Student: The target is ribosome-binding factor A from Buchnera aphidicola: MLKKFSRSMRVEQNLYKEISVIIRNFLRDPRIHLGVTILAVQLSVDLHYAKVFFTSLQFQNKKKNEFLTHILQKSSGFIRYHLGKTIHLRIIPKLYFIYDDSFAKGMVISRILKENL

The starting design is a 92-residue minibinder: HDKKIMKLVKLLVRAYLKFLSFRYKYVSIDELKEMVKNFLKELEDILEKLAKKSNSKEIRKKLKFVREMLKNVDDFDDFDDIRDTLEEFLKQ

Predicted complex (target, then binder):
Amino acid sequence: MLKKFSRSMRVEQNLYKEISVIIRNFLRDPRIHLGVTILAVQLSVDLHYAKVFFTSLQFQNKKKNEFLTHILQKSSGFIRYHLGKTIHLRIIPKLYFIYDDSFAKGMVISRILKENL
Amino acid sequence: HDKKIMKLVKLLVRAYLKFLSFRYKYVSIDELKEMVKNFLKELEDILEKLAKKSNSKEIRKKLKFVREMLKNVDDFDDFDDIRDTLEEFLKQ
Repeated sequence: MLKKFSRSMRVEQNLYKEISVIIRNFLRDPRIHLGVTILAVQLSVDLHYAKVFFTSLQFQNKKKNEFLTHILQKSSGFIRYHLGKTIHLRIIPKLYFIYDDSFAKGMVISRILKENL
Repeated sequence: HDKKIMKLVKLLVRAYLKFLSFRYKYVSIDELKEMVKNFLKELEDILEKLAKKSNSKEIRKKLKFVREMLKNVDDFDDFDDIRDTLEEFLKQ
């Protein structure tokens, strides 16, 4: 069954695209630029905040990922400023960056299975 | 030993399912099917190797499930079909 795109899904897709561009092109911190991949954006029902799920190619250590989350969160004002230039929303949502370990866990488990086979 | 390895297999499927739940909105259905095919081929290889080392009915049942899903991947309409099938793998 084809899934209908809601208004919030369309806004989420635009936010996903633009946040990814901003991180790649405008954040010059090499800890972010070299290692961060945005996985998803979940917008609140009232459109006032967004959870921004990300993974890190370089950092598969919980403490280092918490540090990266902190840096991204401190950059949220800068990211929102640039979003305001490209996204035509009445309110630019507050951004909460959340590290997701699903990709990293999958890689570790696959390696363990292959080593034990 | 087999129970520990099967637990790891299920954790791998759970991790992949969570990853897909983030990604399906940003890729075409054809790309999603290709991603799922590649994962299932890896899972098939793992389960085939386990089946050579063990007479477990559970391993052979899971291998059969994966092979059937591989045959049917092109028939899925959307992520919901993929999610429901992988969740069935996890429950059995």

Where do they meet?

Tutor: The binder's first helix and following loop cover target strand residues L39, A40 and F53 and nearby helical Q13 and Y16. Its first two helices also meet the target's C-terminal stretch, from D100 to L117. All structures and binding outcomes here are computed predictions, not measurements.

Student: Each step mutates the reference, the best binder so far. What comes of L to F at position 12, with I to M at 29?

Tutor: Predicted affinity holds steady. On the first helix, L12 lies against target G106 and I109; the ring extends to S110 and L113 without apparent benefit. Position 29, on the second helix, makes no lasting target contact.

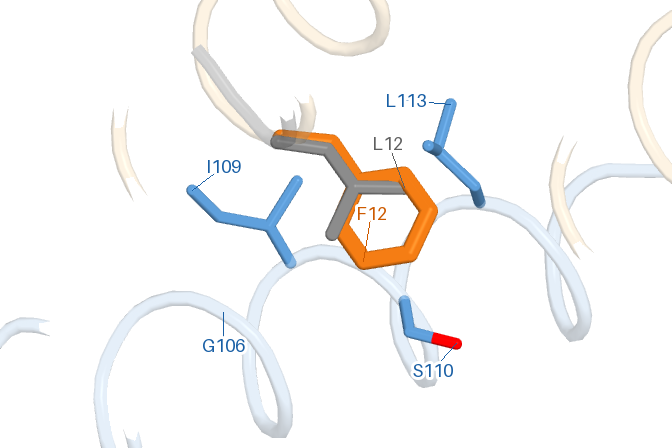
L to F at binder position 12, beside G106, I109, S110 and L113, with the old side chain gray, the new one orange and target residues blue. In every panel, a dashed line is a polar contact in that particular model; a bond that most other predictions lack is treated as absent in the text.

Student: And F to Y at position 22, with D to S at 78?

Tutor: It ranks about the same. Y22 keeps the first-helix ring's contacts with target L39, A40, F53 and D100, and adds a hydrogen bond to D100. Elsewhere, binder K25 loses target M9, and K53 its bond to L117. Loop position 78 hardly reaches the target.

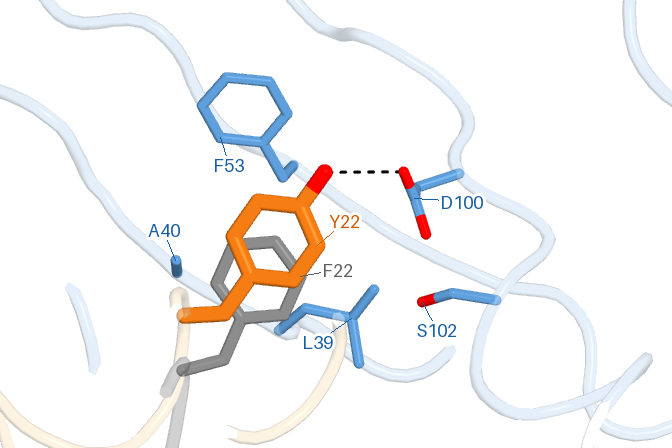
F to Y at position 22, among target L39, A40, F53 and D100.

Student: What about L to A at position 12 and F to A at 22?

Tutor: Predicted affinity falls sharply, and no reliable bound arrangement emerges. Alanine probably cannot replace the hydrophobic surface these residues offered target I109 and F53, though we cannot say which loss matters more.

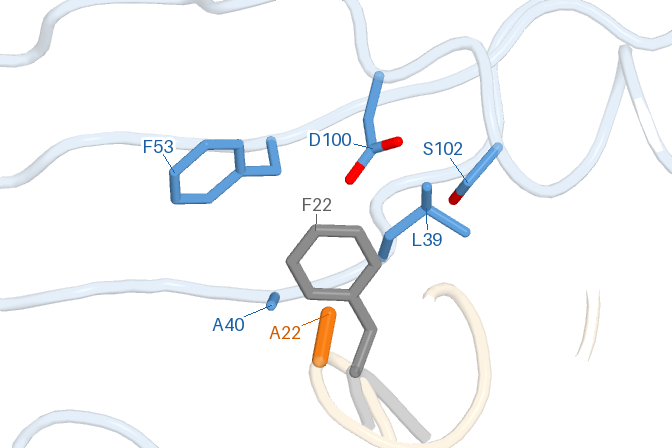
F to A at position 22, near target L39, A40 and F53.

Student: Next is I to V at position 5, with D to E at 77.

Tutor: The ranking hardly moves. Either side chain at 5, early in the first helix, only grazes target L113, and loop position 77 stays off the interface.

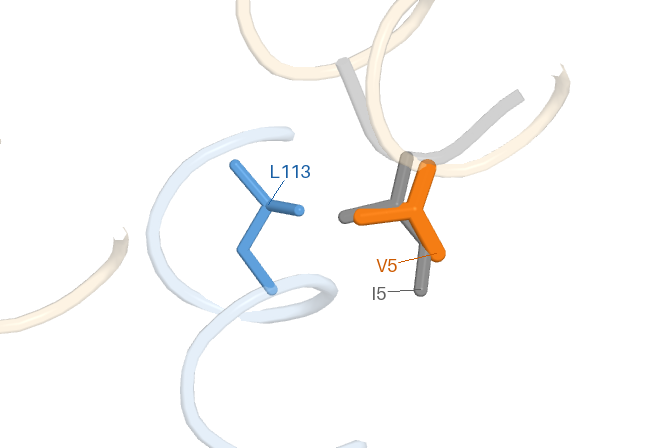
I to V at position 5, near target L113.

Student: Suppose L to F at position 12 comes with F to W at 22?

Tutor: That is a poorer predicted binder. F12 gains target S110 and L113 but loses G106, while W22 keeps A40, F53 and D100 but loses L39. Since F12 was tolerated earlier, I suspect tryptophan is too bulky here.

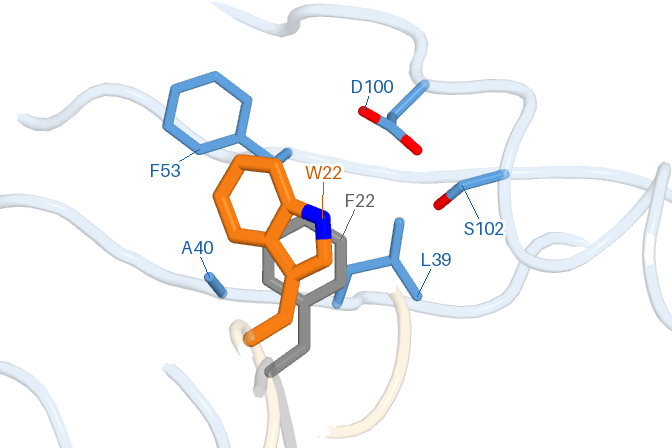
F to W at position 22, beside target L39, A40, F53 and D100.

Student: How about I to R at position 5 and Y to F at 24?

Tutor: Predicted affinity is essentially unchanged. Arginine merely brushes target L113, as isoleucine did, and first-helix position 24 holds no contact. Binder R23 gains a hydrogen bond to the target's L39 backbone, without evident reward.

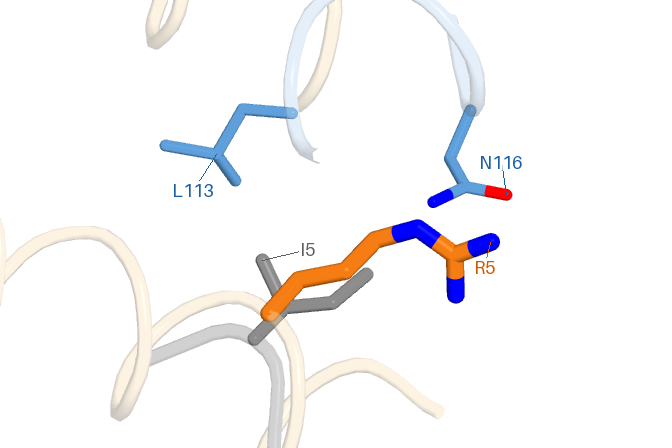
I to R at position 5, near target L113 and N116.

Student: And L to R at position 12, with R to S at 83?

Tutor: This ranks level with the reference. R12 still touches target G106 and I109, adds S110 and hydrogen bonds to the G106 backbone; its long aliphatic stem may substitute for leucine. Binder E42 loses its salt bridge to target K114. Position 83, on the fourth helix, is off the interface.

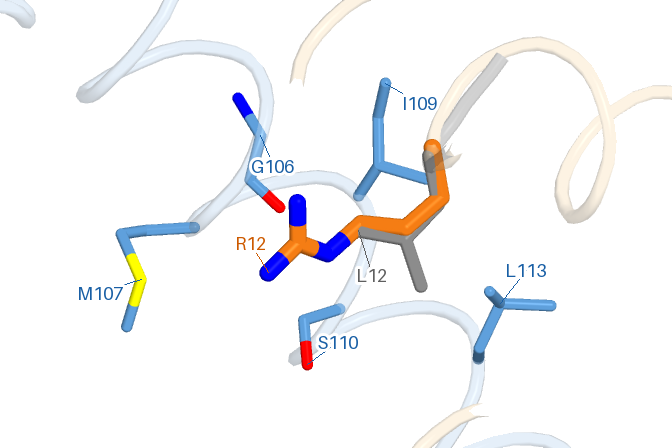
L to R at position 12, against target G106, I109 and S110.

Student: What of L to Y at position 8 and K to R at 25?

Tutor: They are expected to leave affinity much as it is. Y8, on the first helix, covers target I109 and L113 as leucine did. In the loop, R25 trades contact with target M9 for a salt bridge to E12, keeping its backbone bond to Q13.

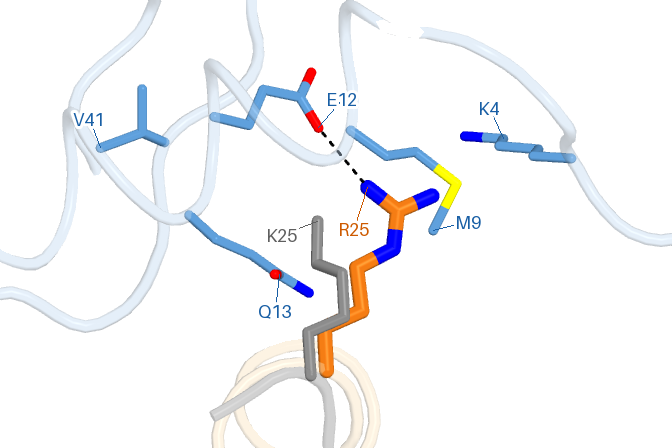
K to R at position 25, near target M9, E12 and Q13.

Student: Then F to W at position 19, with F to N at 22?

Tutor: The design ranks far lower, with no dependable placement on the target. F19, on the first helix, rested against target L39 and F103. Tryptophan may crowd that spot, or polar asparagine may suit the patch around target F53 badly, or both.

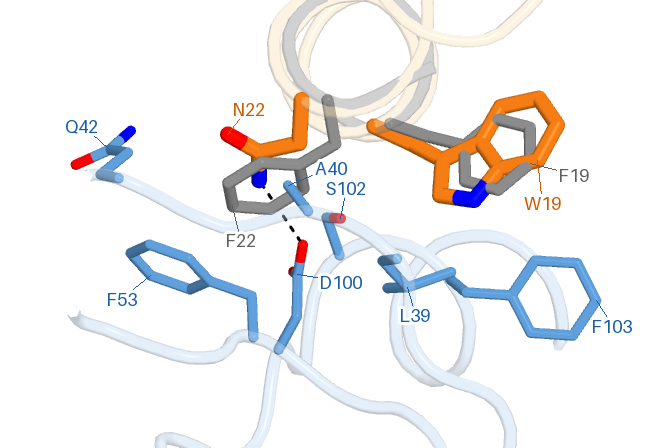
F to W at position 19 and F to N at 22, near target L39, F53 and F103.

Student: What happens with R to Y at position 23 and D to V at 78?

Tutor: Predicted affinity falls. R23, late in the first helix, hydrogen bonds to target Y16, which tyrosine only skims. That lost bond is a plausible cause, although valine could also disturb the binder's loop at 78.

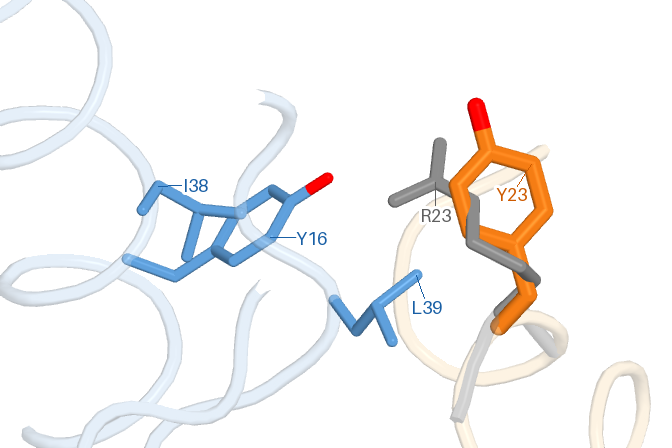
R to Y at position 23, beside target Y16 and L39.

Student: And F to L at position 22, with I to M at 29?

Tutor: Predicted affinity rises, and both mutations enter the reference. L22 keeps target A40, F53 and D100 but releases L39, whose backbone now hydrogen bonds to binder R23. M29 remains off the interface and was in an earlier neutral pair, so leucine is the likelier contributor, perhaps fitting more comfortably than a ring.

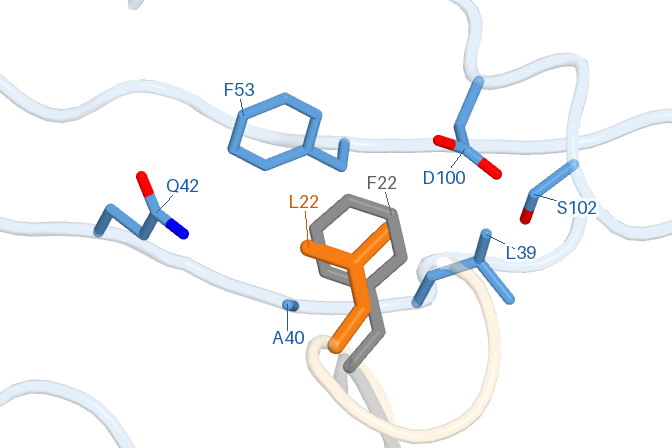
F to L at position 22, among target L39, A40, F53 and D100.

Student: What about Y to R at position 24 and K to R at 62?

Tutor: This pair is expected to reduce affinity. Neither position 24 nor 62, on the third helix, holds a target contact before or after, so the interface offers no explanation.

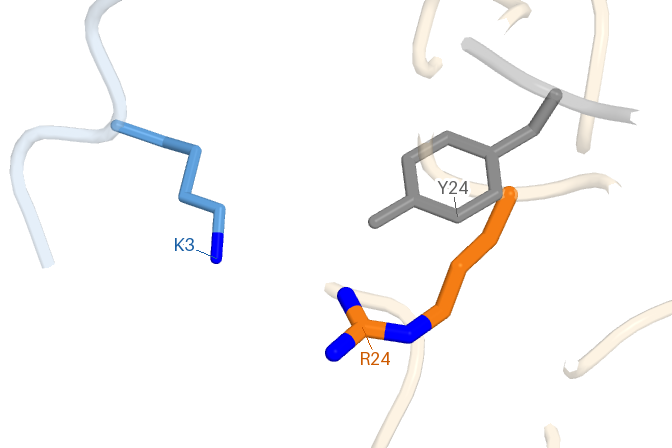
Y to R at position 24, with target K3.

Student: Next comes L to I at position 8, with K to R at 53.

Tutor: It ranks lower. I8 keeps target L113 but loses I109, which both leucine and tyrosine reached. On the second helix, R53 exchanges lysine's packing and backbone bond at target L117 for a bond to the N116 backbone. Either loss could matter, despite binder L12 gaining target S110.

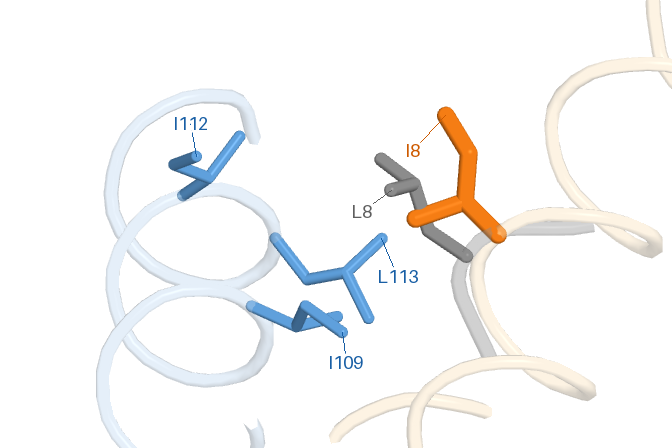
L to I at position 8, near target I109 and L113.

Student: How does A to Y at position 15 fare, with A to E at 51?

Tutor: Predicted affinity stays about level. A15, midway along the first helix, touched only target K105; tyrosine also reaches S102 and I109. Binder L11 gains I109 while L12 loses it, so contact is partly redistributed. Position 51, on the second helix, stays clear of the target.

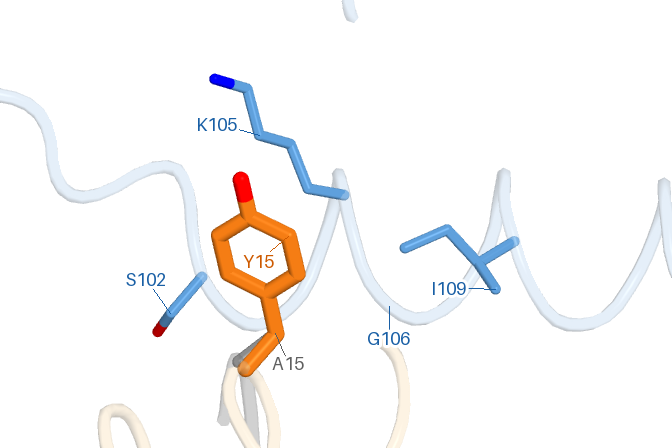
A to Y at position 15, beside target S102, K105 and I109.

Student: And A to Y at position 15, with Y to F at 26?

Tutor: This is a better predicted binder, and it becomes the reference. Y15 makes the same contacts as in the previous step. In the loop, F26 gives up tyrosine's hydrogen bond to the target's V41 backbone, but packs against V41 and E12 as well as Q13, Y16 and A40. Binder L11 gains target I109 and F19 regains L39, while K18 loses its salt bridge to D100. Dropping the hydroxyl may let the ring settle more closely, though Y15 could share the credit.

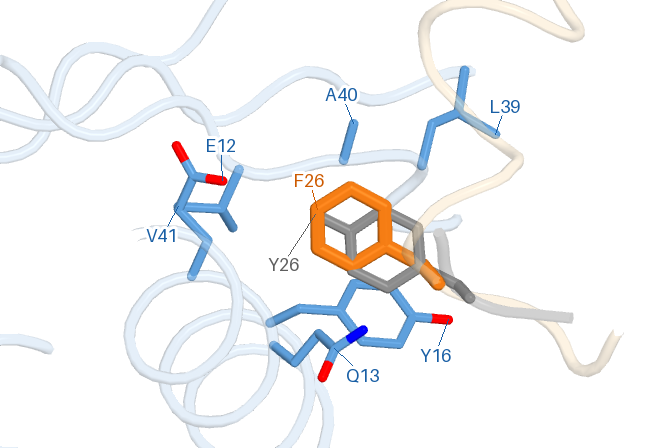
Y to F at position 26, among target E12, Q13, Y16, A40 and V41.

Student: What about I to M at position 5 and K to R at 18?

Tutor: The ranking is much the same. M5 reaches target N116 and binder I46 picks up L117, while R18, on the first helix, loosens lysine's contact with target S102. These small shifts may cancel.

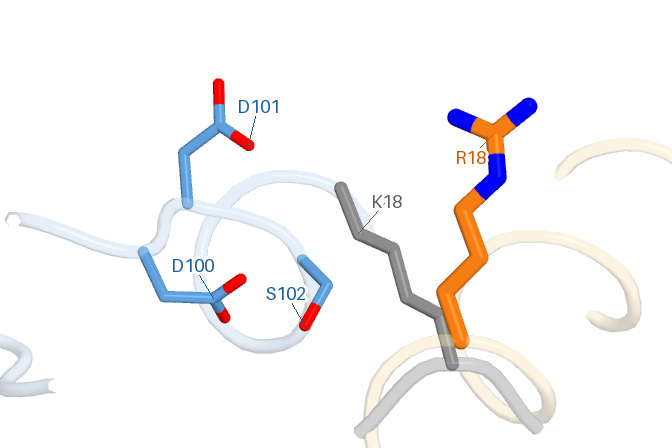
K to R at position 18, near target D100 and S102.

Student: And L to F at position 12, with V to I at 27?

Tutor: Predicted affinity shows no clear change. F12 adds target L113 to leucine's G106, I109 and S110, again without benefit. Loop position 27 makes no stable contact either way.

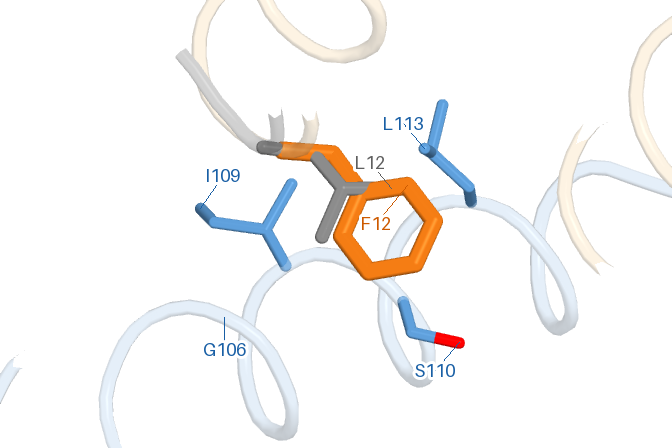
L to F at position 12, against target G106, I109, S110 and L113.

Student: Which design is best overall?

Tutor: The one carrying Y15, L22, F26 and M29, which ranks far higher than the start and has a confidently predicted interface: HDKKIMKLVKLLVRYYLKFLSLRYKFVSMDELKEMVKNFLKELEDILEKLAKKSNSKEIRKKLKFVREMLKNVDDFDDFDDIRDTLEEFLKQ

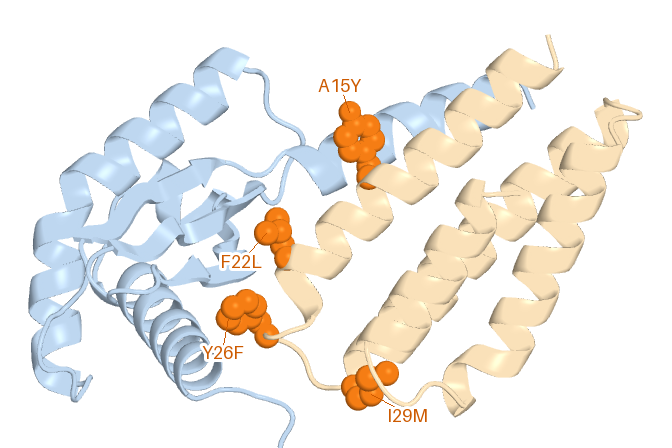
The final complex, with the target pale blue, the binder pale orange and side chains that differ from the start as orange spheres.

Student: So what does this target want from a binder?

Tutor: The predictions favor hydrophobic packing in two regions. Around target A40, F53 and Y16, they favor leucine at binder position 22 and phenylalanine at 26, flanked by F19 on target L39 and F103 and by R23 bonding to Y16 and the L39 backbone. Along target I109 and L113, they favor leucine or tyrosine at 8 and a substantial side chain at 12, where leucine suffices, with Y15 alongside. Binder E42, I46, K49 and K53 cover the end of that stretch.

They argue against very small, small polar or oversized residues at 22, replacing R23 with tyrosine, and losing the reach from 8 to target I109, though each warning comes from paired mutations. Extra contacts or hydrogen bonds do not reliably raise predicted affinity.